The target is a flagellin N-terminal domain-containing protein.

Target sequence: MTIGGLTTGTALAYQGHMFNAIHALQNARQQLLAASNNKGGYRDRAIDLVNQAIAAVHEGIEVGADN

Starting nanobody, numbered sequentially along the chain: QVQLVESGGGLVQPGGSLRLSCVASGFTSNIDQVNIMGWFRQAPGKEREGLSRIILGSGGITSYSDSVKGRFTISRDNAKNTVYLQMNSLKPEDTAVYYCARRVLDLDTLPIERYWGQGTQVTVSS

Every structure and binding effect described here is a computational prediction, not a measurement.

Are I31T in the binder's CDR1 loop and I55D in its CDR2 loop an upgrade over the starting sequence?

Result: No, they're a predicted downgrade. Both trade a greasy isoleucine for something polar, but neither version docks reliably, so no contact explains the drop. The start remains the parent sequence, the best so far, on which the next step builds.

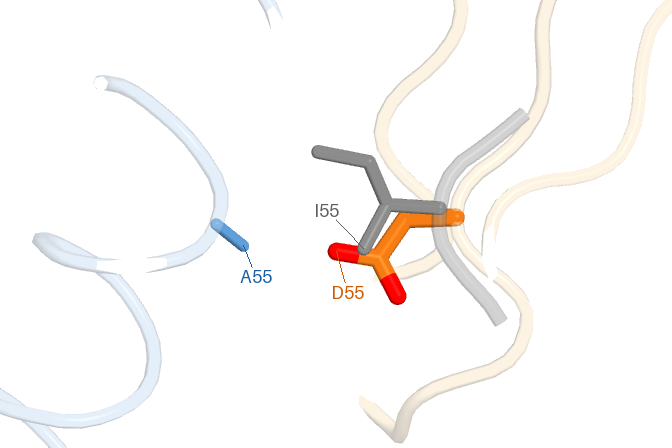
I55D near target A55, with the old binder overlaid on the new pose, the old side chain gray, the new one orange and the target blue. In every panel, a dashed line is a polar contact in that particular model; the text counts only contacts that most of the models share.

In the model, do L105V and L107Y, both in CDR3, tighten or loosen the complex?

Result: They loosen the modelled complex and are dropped. One leucine shrinks and the other becomes a bulky aromatic, and the binder still finds no settled position.

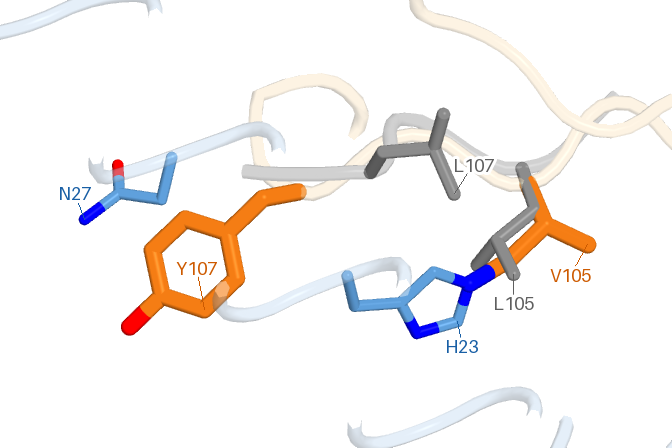
L105V and L107Y near target H23 and N27, with the old binder overlaid on the new pose.

Is the interaction likely to be reinforced by D108Q in CDR3?

Result: No, it's predicted to stay about the same, so the parent sequence stands. Glutamine removes a negative charge, but the docking is uncertain with either residue.

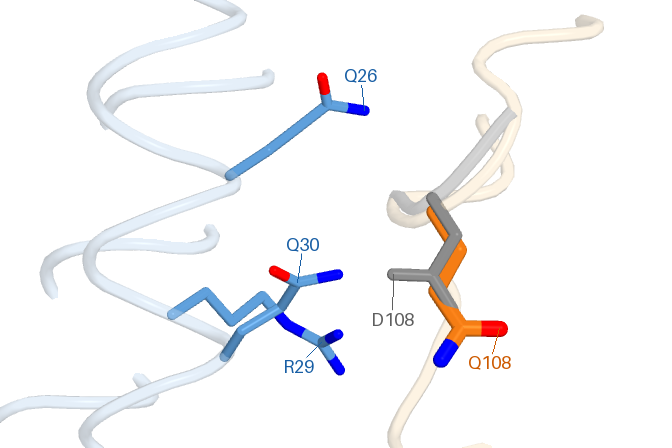
D108Q with target Q26, R29 and Q30.

If you tried G59A in CDR2 with L107V in CDR3, what would you anticipate?

Result: An improvement in predicted binding, and a new parent sequence. The binder now has a well-defined pose against the target's helices. Its A59 backbone hydrogen-bonds to target Q52, while V107 makes a backbone hydrogen bond to target Q26 and nestles against target R29, N51 and I54. Alanine may steady the loop, and compact valine may fit better than leucine, but this step can't divide the credit.

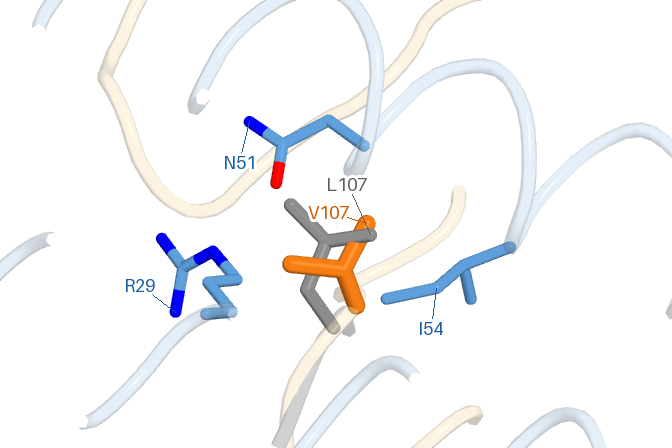
L107V with target R29, N51 and I54.

Is S29F in CDR1 an upgrade over the parent sequence?

Result: No, it's a predicted downgrade. The binder's S29 has no lasting contact with the target, yet a large hydrophobic ring there leaves the pose uncertain. The contacts don't say why.

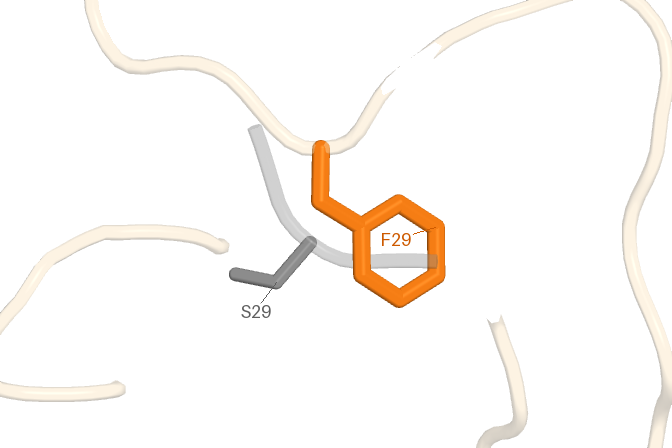
S29F, with no target residue near enough to draw.

Do A59R in CDR2 and V107L in CDR3 tighten or loosen the modelled complex?

Result: They loosen it in the model. The pose that places A59 by target Q52 and V107 against target R29, N51 and I54 is no longer dependable. Both replacements are larger, so crowding is plausible at either site.

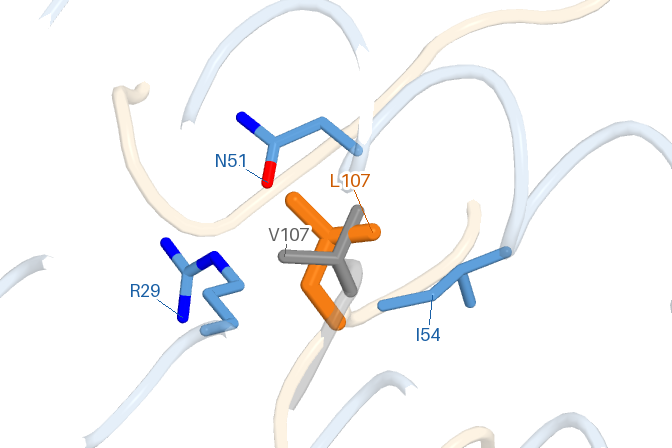
V107L with target R29, N51 and I54.

Is the interaction likely to be reinforced by I55W in CDR2?

Result: No, it's predicted to be undermined. The binder's I55 rests on target Q52, A55 and A56, whereas the tryptophan version has no clear docking position. Two alanines offer a small nonpolar patch that may suit isoleucine better than a broad ring.

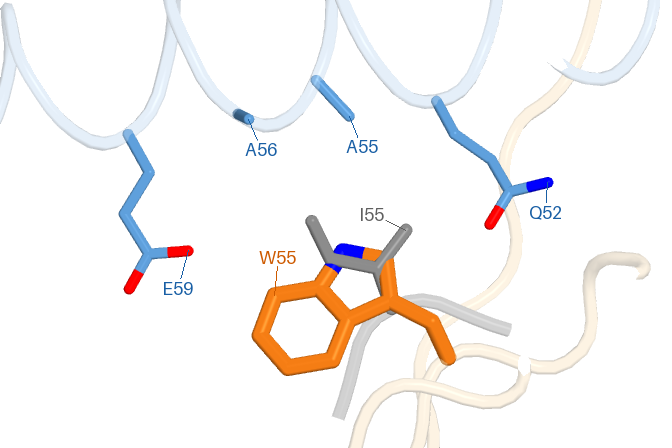
I55W with target Q52, A55, A56 and E59.

What would you anticipate from D32N in CDR1?

Result: Essentially no change in predicted binding, and the parent sequence stays. A salt bridge to target R29 becomes a hydrogen bond, which suggests that the negative charge is dispensable here.

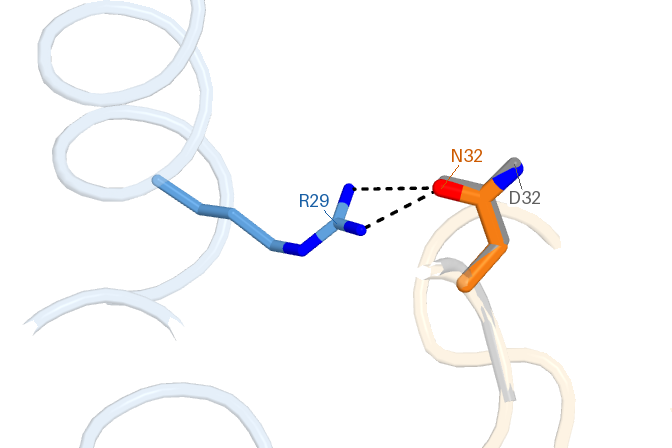
D32N with target R29.

Is D32L, at the same position, an upgrade?

Result: No, it's a computed downgrade. Leucine gives up the salt bridge and only grazes target R29. Its hydrocarbon side chain is probably a poor neighbor for a charged arginine.

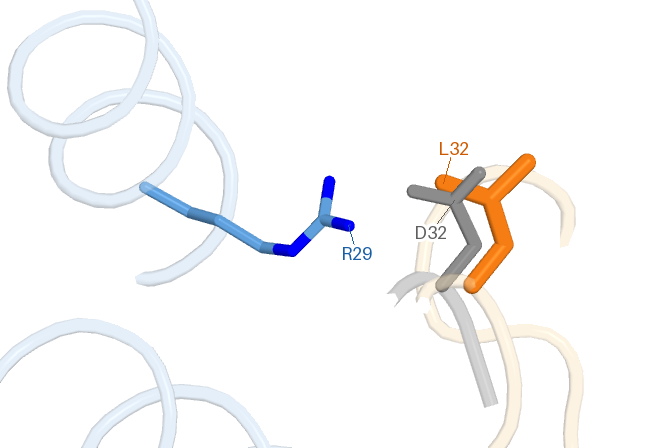
D32L with target R29.

In the model, does V107N in CDR3 tighten or loosen the complex?

Result: It loosens the modelled complex severely. Valine sits against target R29, N51 and I54, and with asparagine no convincing pose remains. The two are similar in size, so this spot seems to need a nonpolar surface to meet the target's isoleucine and the carbon stem of its arginine.

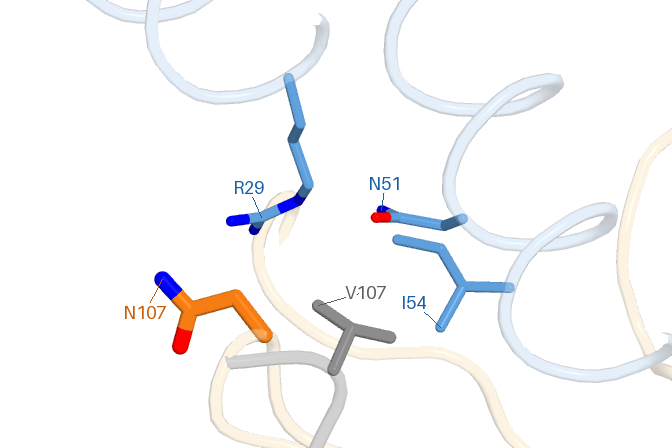
V107N with target R29, N51 and I54.

Are D32S in CDR1 and I55F in CDR2 likely to reinforce the interaction?

Result: No, they're predicted to undermine it. Serine loses the salt bridge and scarcely reaches target R29. Phenylalanine keeps isoleucine's contacts with target Q52, A55 and A56 and adds E59, but binder S58 loses its hydrogen bond to target Q52. Either change could be responsible.

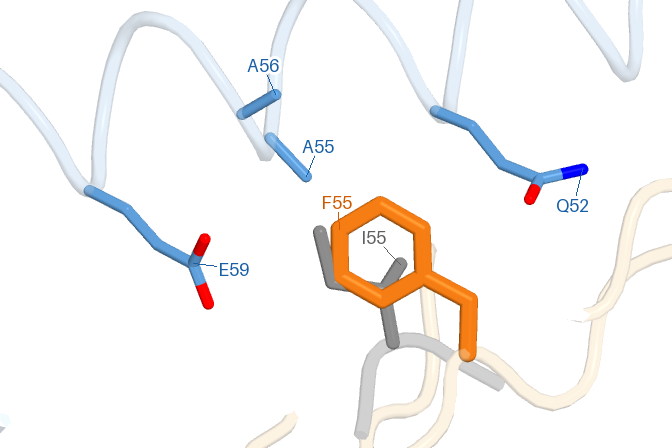
I55F with target Q52, A55, A56 and E59.

If you tried R114D in CDR3, what outcome would you anticipate?

Result: An improvement in predicted binding, so the change joins the parent sequence. Arginine forms a salt bridge with target E62, while aspartate makes no persistent contact at all. That bridge appears expendable, but the contacts don't explain the gain.

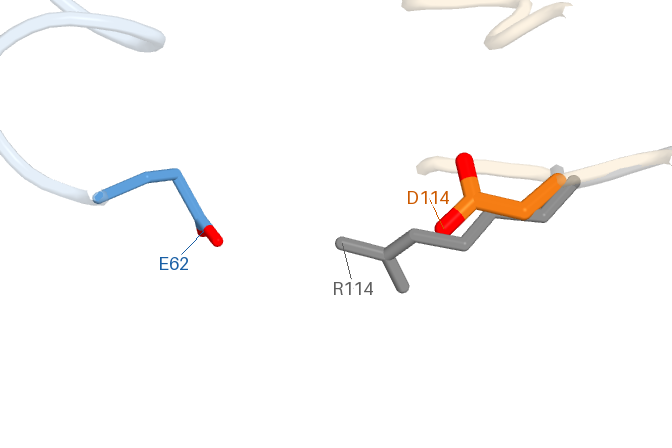
R114D with target E62.

Are D32N in CDR1 and G60N in CDR2 together an upgrade?

Result: Yes, they're a predicted upgrade, and both carry forward. N32 again swaps the salt bridge with target R29 for a hydrogen bond. Binder G60 brushes target Q52, whereas N60 has no stable contact.

Nearby, target Q52 loses its hydrogen bond from binder S58 but gains backbone hydrogen bonds from binder I55 and L56, plus packing from I61. Since D32N alone is neutral in an earlier parent sequence, G60N may be reshaping CDR2, though it isn't tested by itself.

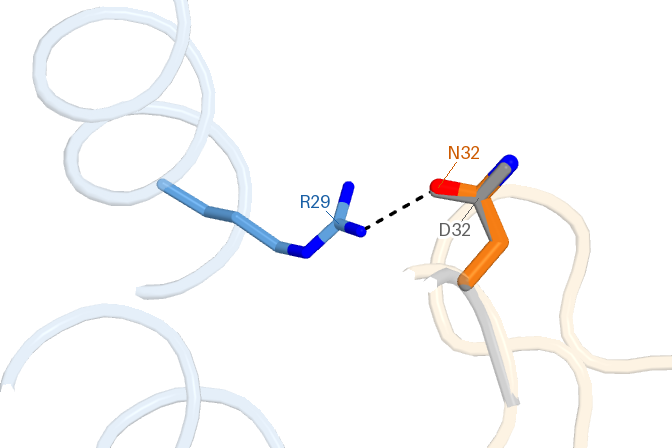
D32N with target R29.

Do I55Q in CDR2 and L110F in CDR3 tighten or loosen the modelled complex?

Result: They loosen it in the model. Glutamine hydrogen-bonds to target Q52 but abandons isoleucine's packing on target A55 and A56. Binder I36 also loses target A55, and binder L56 loses its backbone bond to target Q52. Phenylalanine keeps leucine's contact with target I22 and adds I54 and H58. The losses around the alanine patch may outweigh those additions, although neither change is isolated.

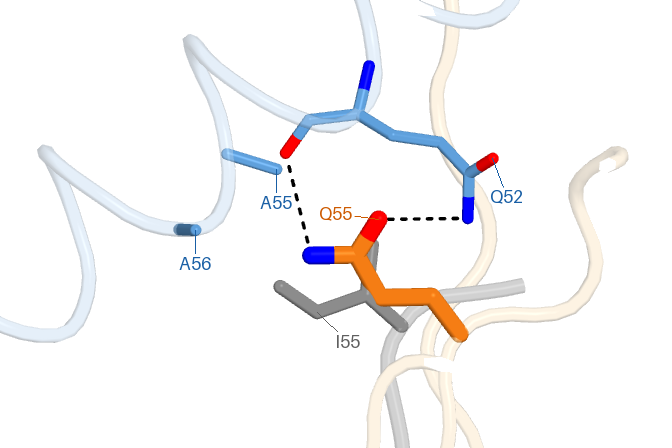
I55Q with target Q52, A55 and A56.

Is the interaction likely to be reinforced by P111I in CDR3?

Result: Yes, it's predicted to be reinforced, and the change is kept. Neither residue holds a steady contact with the target. Removing proline's backbone constraint might help the loop settle, but that is only a guess.

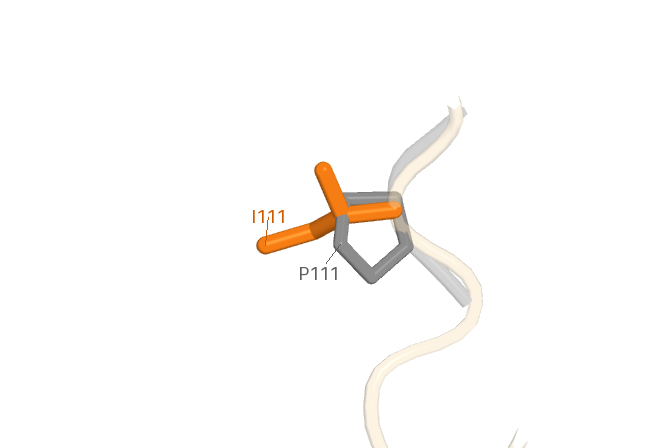
P111I, with no target residue near enough to draw.

What would you anticipate from N32Y in CDR1?

Result: Essentially no change in predicted binding, so N32 stays. Tyrosine loses the hydrogen bond and merely skims target R29. Binder I31 also slips off target I47, and binder V107 off target I54. The contacts don't explain why this is tolerated, but a bond from position 32 appears not to be essential.

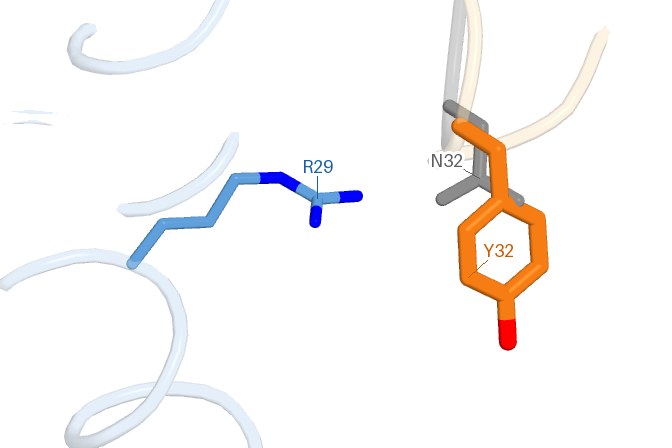
N32Y with target R29.

Is G57H in CDR2 an upgrade over the parent sequence?

Result: No, it's a large predicted downgrade. Glycine lightly touches target D48 and Q52. Histidine gains a backbone hydrogen bond to that Q52, but binder I55 loses both its bond and its packing there, and binder I36 loses target A55. The loop probably needs glycine's small size or flexibility to seat its neighbors.

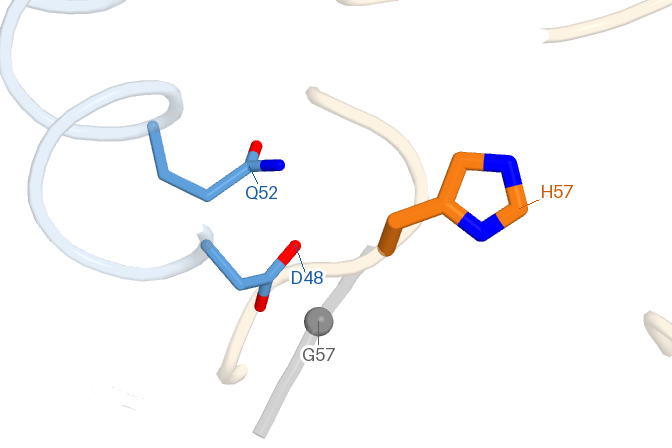
G57H with target D48 and Q52.

The best design overall is the one from the P111I step. It carries D32N, G59A, G60N, L107V, P111I and R114D, has a confidently modelled interface, and is predicted to bind far better than the start.

Final sequence: QVQLVESGGGLVQPGGSLRLSCVASGFTSNINQVNIMGWFRQAPGKEREGLSRIILGSANITSYSDSVKGRFTISRDNAKNTVYLQMNSLKPEDTAVYYCARRVLDVDTLIIEDYWGQGTQVTVSS

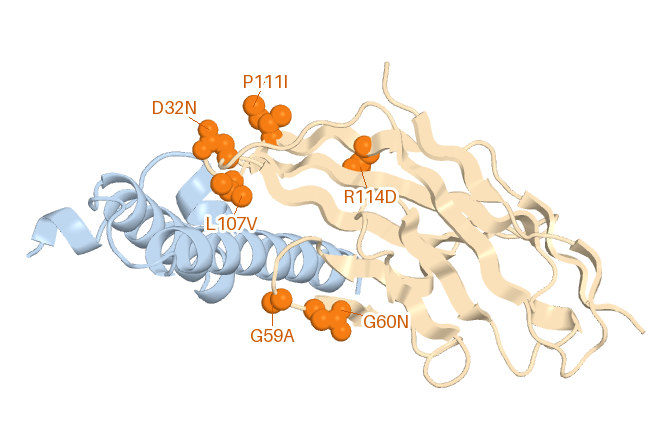
The final complex, with the target pale blue, the binder pale orange and the side chains that differ from the start as orange spheres.

So what does this target want? The predictions favor modest aliphatic side chains laid against its helices. The clearest cases are binder V107, against target R29, N51 and I54, and binder I55, on target Q52, A55 and A56. Binder V34, I36 and L105 also gather around target A55, while binder I31 and L110 cover target I47 and I22, respectively.

Polar contacts complete the modelled interface. The CDR2 backbone hydrogen-bonds to target D48 and Q52, and the CDR3 backbone to target Q26. Binder R53 and R103 supply positive charge for target E59, with R103 also reaching target E62. Binder N32 and D108 meet target R29, though position 32 does about as well with aspartate or tyrosine.

The predictions favor keeping glycine at binder position 57 and avoiding asparagine at 107, leucine at 32 and phenylalanine at 29. Designs with aromatic or polar residues at 55, or larger ones at 107, also fare worse, though most carry a second change. Finally, the predictions favor isoleucine at 111 and aspartate at 114, so loop positions with no steady target contact deserve attention too.